The target was the DUF1476 domain-containing protein from Magnetospirillum.

Target sequence: MLFDRKRKSGDGDGEAALEPHLKSQRNRMAGMWAAELLGLIGQAAHDYAHDVVHSHESSHDDDEPVIRRLAHDLKGKVSAHEVREKLAHLLHEARRQLKHQAKDPE

Starting nanobody, numbered sequentially along the chain: EVQLVESGGGLVQPGGSLRLSCAASGFAIQYFSMSWVRQAPGKGLEWIGRITYEGDTDYNPSLKSLVTISRDNSKNTLYLQMNSLRAEDTATYYCARNLGSSYEMDYWGQGTTVTVSS

Predicted structure:
């Protein structure tokens, strides 16, 4: 699982510059997904998702705090394994979204 | 509209005990970490402890033997039990909602005043 780190400046630098935003975007999407399963709507859902983002916004590169929080809150609805799979899926979706925004910024 | 309302403060004699309550509205406390903080007259803020969204507690080491934080998720209420109170425990006591698992706080109550005096 090694990525080539010898990419030229430009697209590679642009993707590296997006990495701090990538996990934040993923976590916001995961928080909204979890809020929906918890029956939270409107501002309550956004409030919860914002807090999920903040639980991982520290200097940690570790996803375990977010996984642990979501698995705990969703106990009885999804397993920790399903949470990990969802985060992996949402990371790909977040990366796709940020690539489109960087290519055609608004 | 997030609101936190503390109650249960008042005058208590040294050696006494007191339980403070913090009624939350506008969010469900079971999904958030919550802290108690106090401010003695003329002093800065002193963090007392918190209960995490997982239900675990951690405390200021200097206060750990004197306080217990708990919550009742069905009543959306946070509690602070204080024992063996002394004059130096005279303060305004605040509950606050933590941001994630950090010690930063985004919403505060107005506070309830505890006076320990003989």
């Amino acid at each position: 699982m090694l990525f080539d780190r010898k990419r030229k400046s430009g697209d590679g630098d642009g993707e590296a510059a997006l990495e701090p935003h990538l996990k934040s975007q993923r976590n916001r999407m995961a928080g909204m997904w979890a809020a929906e399963l918890l029956g939270l709507i409107g501002q309550a859902a956004h409030d919860y998702a914002h807090d999920v983002v903040h639980s991982h916004e520290s200097s940690h590169d570790d996803d375990e705090p977010v996984i642990r929080r979501l698995a705990h809150d969703l106990k009885g609805k999804v397993s920790a394994h399903e949470v990990r799979e969802k985060l992996a899926h949402l990371l790909h979706e977040a990366r796709r979204q940020l690539k489109h925004q960087a290519k055609d910024p608004e | 509209e997030v609101q936190l309302v503390e109650s249960g403060g008042g005058l208590v004699q040294p050696g006494g005990s007191l339980r403070l309550s913090c009624a939350a509205s506008g969010f469900a406390i079971q999904y958030f970490s919550m802290s108690w903080v106090r401010q003695a007259p003329g002093k800065g803020l002193e963090w007392i402890g918190r209960i995490t969204y997982e239900g675990d507690t951690d405390y200021n080491p200097s206060l750990k033997s004197l306080v217990t934080i708990s919550r009742d998720n069905s009543k959306n209420t946070l509690y602070l039990q204080m024992n063996s109170l002394r004059a130096e425990d005279t303060a305004t006591y605040y509950c606050a909602r933590n941001l994630g698992s950090s010690y930063e706080m985004d919403y505060w109550g107005q506070g309830t005043t505890v006076t320990v005096s003989s």

All structures and effects on binding described here are computed estimates, and none has been tested by experiment.

The first design, E104Y in the binder's CDR3, was inferior by the score to the starting nanobody, which served as the initial reference. The mutation exchanged a negative charge for an aromatic ring. Neither version could be placed reliably on the target, so no contacts explained the difference.

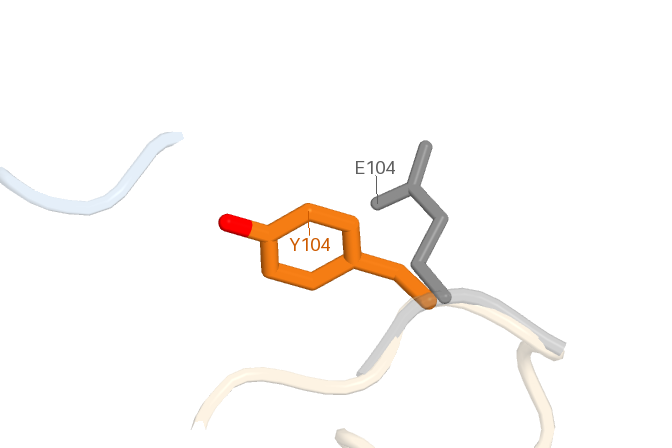
E104Y, with the old binder laid onto the new pose and no target residue near enough to draw; close-ups show old side chains in gray, new ones in orange and target residues in blue. The close-ups each come from a single predicted structure, whose polar contacts are dashed; the text counts only contacts that most of the models share.

N98D, also in CDR3, gave an inferior score as well. Aspartate has nearly the shape of asparagine but adds a negative charge. With the binding mode still uncertain, the loss could not be traced to any target residue.

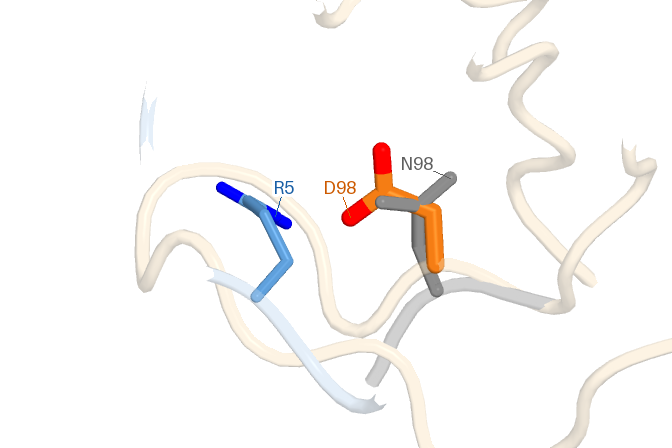
N98D, with the old binder laid onto the new pose and target Arg5 drawn.

In CDR1, F27D was inferior to the starting sequence, which remained the reference. Replacing a large hydrophobic ring with a short acid may have disturbed the loop, but there was no dependable complex in which to check that idea.

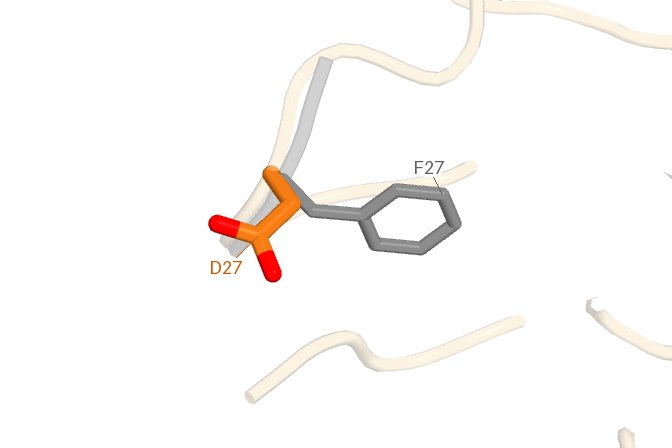
F27D, with the old binder laid onto the new pose and no target residue close enough to show.

E104R was superior by the score and became the reference. The nanobody now settled into a defined position, with Arg104 of CDR3 just grazing target His54. So light a contact seemed too little to explain the gain. The target surface there included Asp47, Asp51 and Glu57, so a positive charge may have suited it in a way that neither glutamate nor neutral tyrosine did.

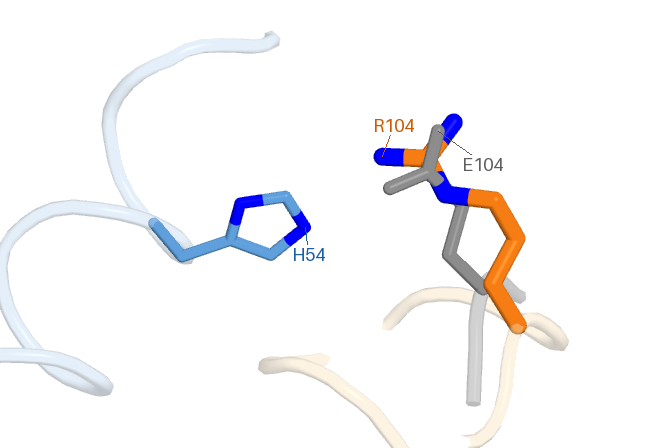
E104R beside target His54.

The CDR2 mutation Y53Q produced a far inferior score. In the reference, binder Tyr53 lay against target Arg69, and with glutamine the complex was no longer reliably predicted. An aromatic ring offers a broad face to an arginine side chain, which a flexible amide probably could not replace.

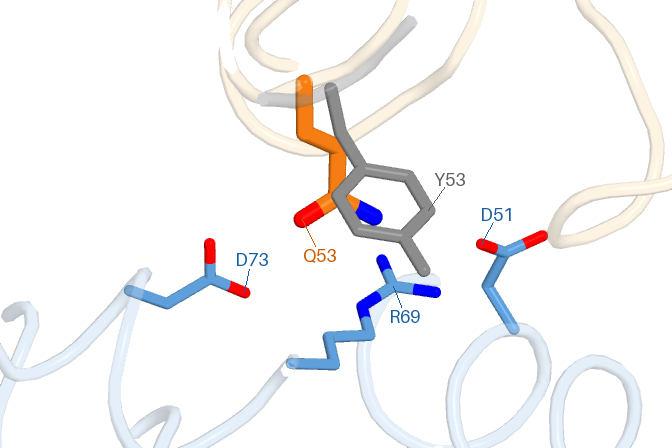
Y53Q laid onto the earlier design's pose, with target Asp51, Arg69 and Asp73.

Q30R+L99F+R104E was far inferior to the reference. Gln30 in CDR1 had made no persistent contact, while in CDR3 Leu99 had rested against target His54 and Arg104 had brushed it. The mutant had no well-defined placement. Restoring Glu104 undid the earlier gain and was a natural suspect, although the other two mutations could have contributed.

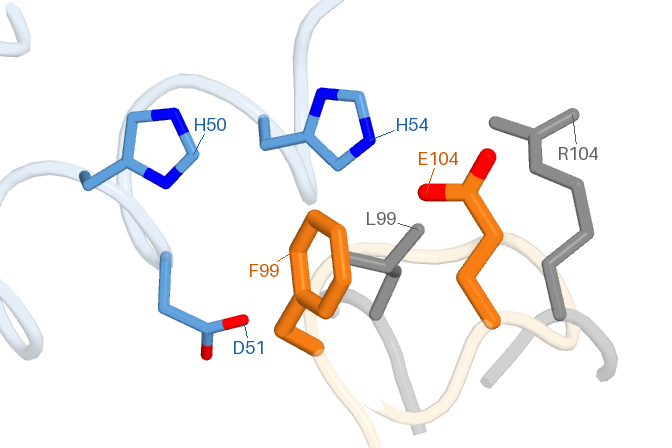
L99F and R104E, with target His50, Asp51 and His54.

By the score, E54H+G100T+S102Q was greatly inferior. Binder Glu54, in CDR2, had formed a salt bridge with target Arg68 and leaned on His72. In CDR3, the backbone of Gly100 had hydrogen-bonded to target Asp51, whereas Ser102 had no regular partner. The design removed an acid and put a branched side chain at a close backbone contact, and either could explain why its docking became uncertain.

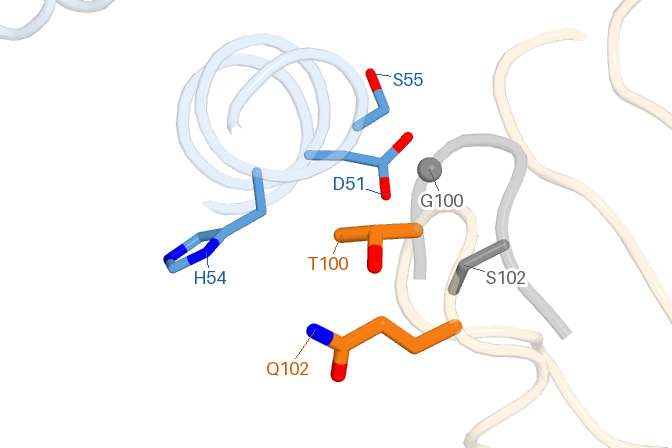
G100T and S102Q, with target Asp51, His54 and Ser55.

F27H+L99T+G100L also scored as far inferior, leaving E104R alone as the reference. Binder Phe27 had not engaged the target consistently, but Leu99 and Gly100 had held CDR3 against target His54 and Asp51. Threonine offers less nonpolar surface than leucine, and leucine needs much more room than glycine. No trustworthy complex remained, and the three effects could not be separated.

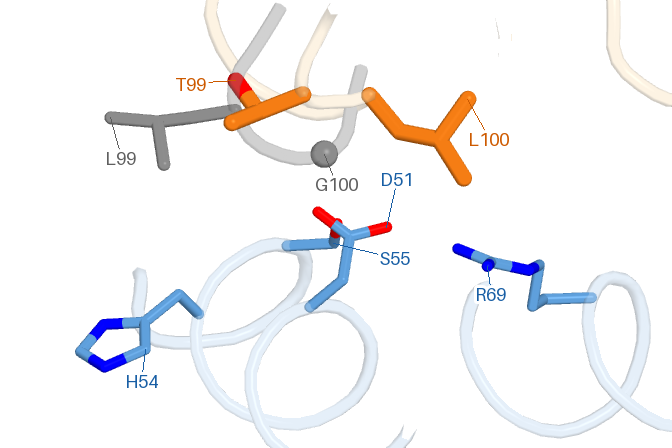
G100L and L99T, with target Asp51, His54, Ser55 and Arg69.

S101D+S102T+D106S earned a superior score, and all three CDR3 mutations joined E104R in the reference. None of the original residues had held a steady contact. Afterward, Asp101 lightly touched target His54, Ser55 and Pro65, Thr102 just reached His54, and Ser106 still had no lasting partner. The loop may have fitted the end of the target helix more closely, though no single mutation could be credited.

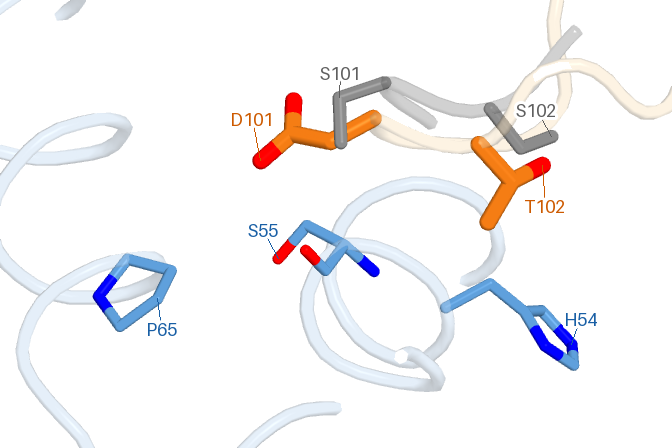
S101D and S102T, with target His54, Ser55 and Pro65.

On its own, G100L was far inferior by the score. The reference had the hydrogen bond from the Gly100 backbone to target Asp51, while the mutant could not be docked with confidence. This design isolated position 100. Glycine lets a backbone approach closely and adopt angles that other residues resist, so leucine, like threonine earlier, probably crowded the contact or reshaped the loop.

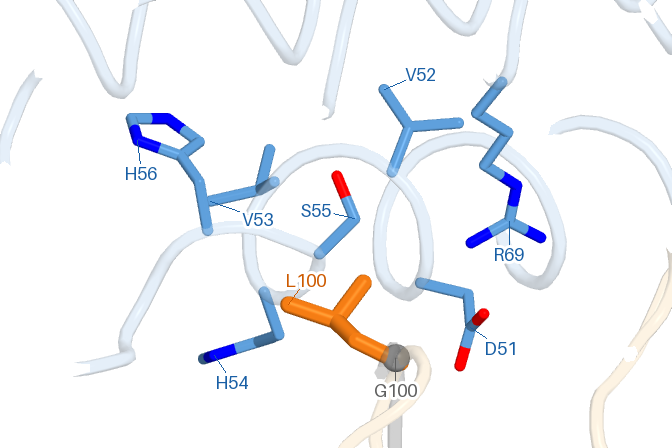
G100L laid onto the earlier design's pose, with target Asp51 through His56 and Arg69.

The score for Y31M+E54Q+G100S was far inferior too. Tyr31 in CDR1 had nestled against target Leu38, Leu40, Tyr48 and Asp73, with its backbone hydrogen-bonded to Arg69. Binder Glu54 by now rested only on His72, and Gly100 still bonded to Asp51. The mutant lacked a reliable placement. Losing the tyrosine ring was a plausible cause, as was adding even a small side chain at position 100.

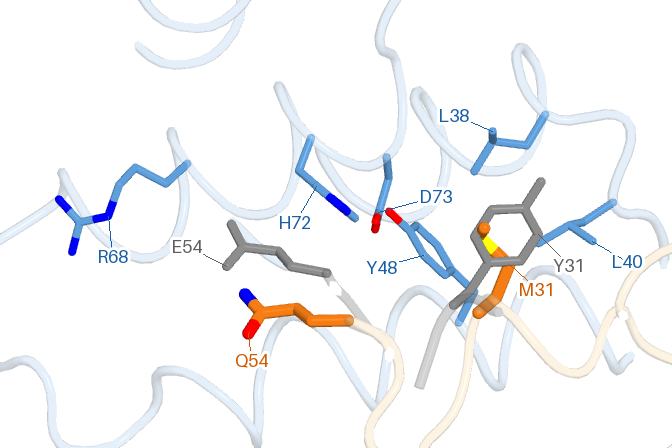
Y31M and E54Q, with target Leu38, Leu40, Tyr48, Arg68, His72 and Asp73.

Y53M proved inferior by a wide margin. Where binder Tyr53 had pressed against target Arg69, methionine left the whole arrangement uncertain. A polar and a nonpolar replacement had now fared alike, suggesting that the position depended on something particular to tyrosine, most likely its flat ring.

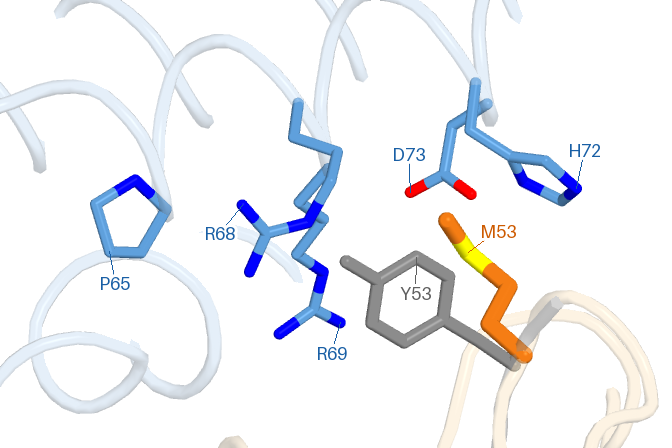
Y53M laid onto the earlier design's pose, with target Pro65, Arg68, Arg69, His72 and Asp73.

With E54N, the design was superior by the score, and the mutation was carried into the reference. Binder Asn54 lay against target His72, just as glutamate had. The salt bridge to Arg68 was already absent from the preceding reference, so giving up the charge may have cost little. The contacts did not show why the shorter amide was preferred.

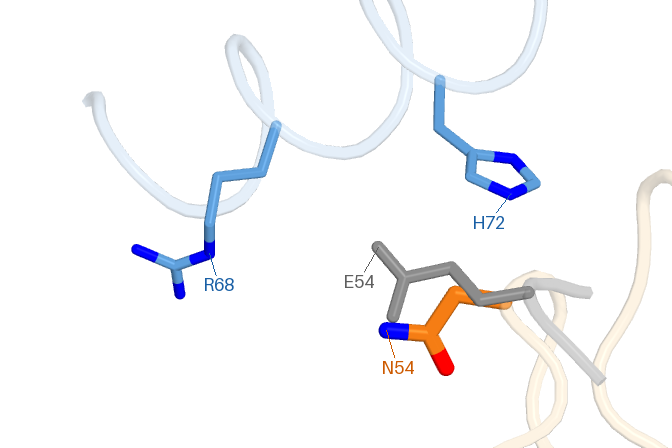
E54N, with target Arg68 and His72.

N54E+L99G+T102S came out far inferior to this reference. Binder Asn54 had contacted target His72, while Leu99 and, more faintly, Thr102 had met target His54. The mutant had no convincing binding mode. Two mutations restored residues present in earlier, well-placed designs, which cast suspicion on the loss of the leucine side chain without isolating it.

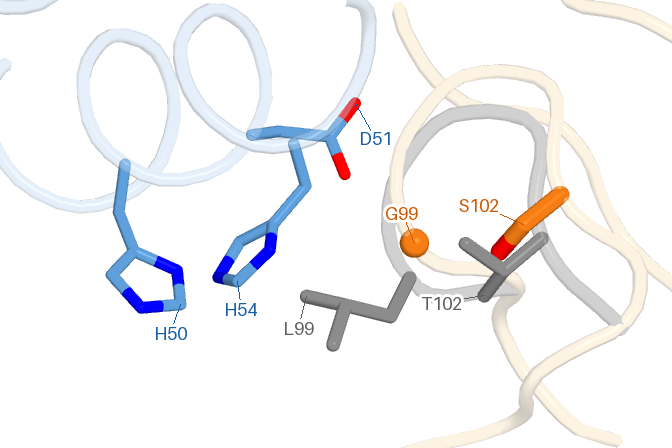
L99G and T102S, with target His50, Asp51 and His54.

S33G+T52D+N54E was about level by the score, so the reference stayed as it was. Binder positions 33 in CDR1 and 52 in CDR2 made no consistent target contact before or after, and position 54 stayed against His72. Elsewhere, binder Phe32 gained a contact with target Asp47. A benefit there might have been offset by the return to Glu54.

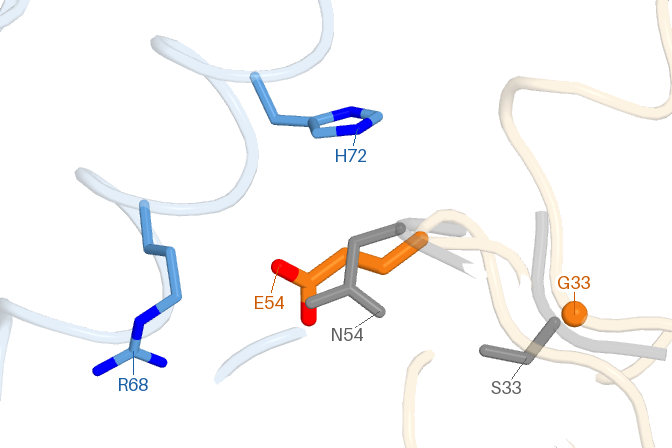
N54E and S33G, with target Arg68 and His72.

A28L+S33G+T52D was superior by the score and became the reference. In CDR1, Leu28 grazed target Leu40, where alanine had made no regular contact. Gly33 and Asp52 again had no steady partners, yet binder Phe32 again gained target Asp47, suggesting an indirect effect of this shared pair. The design differed from the previous one both in adding Leu28 and in keeping Asn54, so the leucine alone could not take the credit.

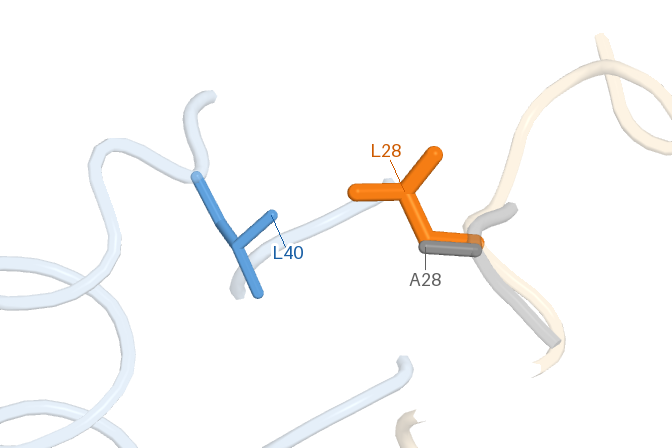
A28L beside target Leu40.

L28G+F32W+L99I received a far inferior score. Binder Phe32 had been seated against target Asp47, Tyr48 and Asp51, with Leu28 skimming Leu40 and Leu99 against His54. After the mutations, no reliable complex was predicted. Tryptophan is bulkier than phenylalanine and isoleucine branches nearer the backbone than leucine, so these sites may have been sensitive to shape, though glycine could also have loosened CDR1.

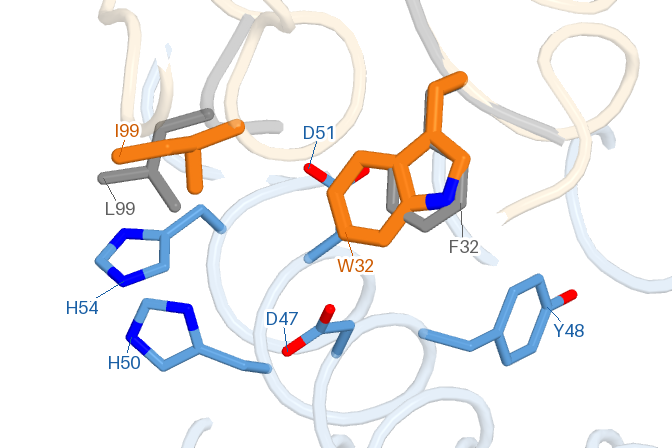
F32W and L99I laid onto the earlier design's pose, with target Asp47, Tyr48, His50, Asp51 and His54.

Against the same reference, L28M+Y31Q+F32H was far inferior. Binder Tyr31 had contacted target Leu38, Tyr48 and Asp73 and bonded through its backbone to Arg69. Phe32 had covered the neighboring Asp47, Tyr48 and Asp51, and Leu28 had just reached Leu40. The mutant's position was uncertain, probably because smaller, more polar residues at 31 and 32 covered this patch poorly, although neither was tested alone.

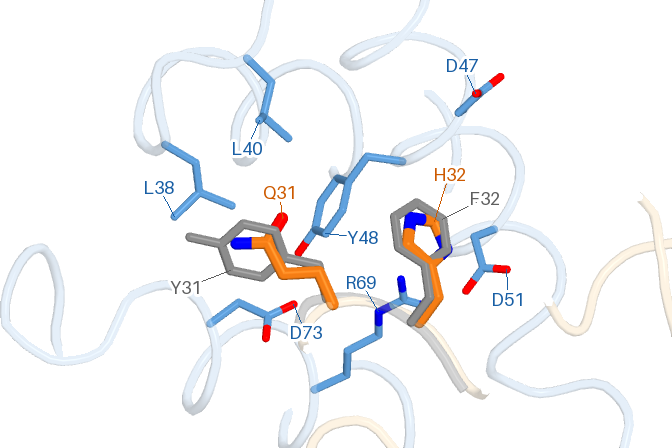
Y31Q and F32H laid onto the earlier design's pose, with target Leu38, Leu40, Asp47, Tyr48, Asp51, Arg69 and Asp73.

The best design overall carried A28L+S33G+T52D+E54N+S101D+S102T+E104R+D106S. It was far superior to the start by the score, and its interface was predicted with confidence.

Final sequence: EVQLVESGGGLVQPGGSLRLSCAASGFLIQYFGMSWVRQAPGKGLEWIGRIDYNGDTDYNPSLKSLVTISRDNSKNTLYLQMNSLRAEDTATYYCARNLGDTYRMSYWGQGTTVTVSS

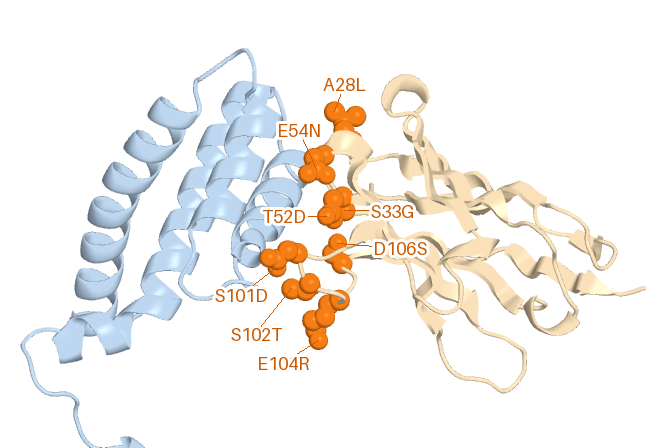
The whole final complex, with the target in pale blue, the binder in pale orange and side chains that differ from the start as orange spheres.

The predictions favored a binder that laid aromatic side chains against the target's helices. Binder Tyr31 met Leu38, Tyr48 and Asp73 and made a backbone hydrogen bond to Arg69, Phe32 covered Asp47, Tyr48 and Asp51, and Tyr53 rested on Arg69 and His72. Next to that ring, asparagine was preferred to glutamate at binder position 54.

In CDR3, the favored arrangement had leucine at 99 against target His54 and glycine at 100 for the backbone bond to Asp51. Binder Arg97, which was never varied, formed a salt bridge with target Asp47. Small polar residues suited the end of the helix and the adjoining loop. In the final model, binder Asp101 made a backbone-to-backbone hydrogen bond with target His54, contacted Ser55 and hydrogen-bonded to both the backbone and side chain of Ser58, while Thr102 lay against Glu57. Arginine was favored at binder position 104, perhaps for its charge.

The clearest things to avoid, according to the predictions, were replacing Tyr53 with a flexible side chain, adding bulk at Gly100 and keeping glutamate at 104. Designs that altered Tyr31, Phe32 or Leu99 were also far inferior, though always with other mutations present. The gains in predicted binding came from preserving the aromatic residues and the Leu99 and Gly100 pair while adjusting the positions around them.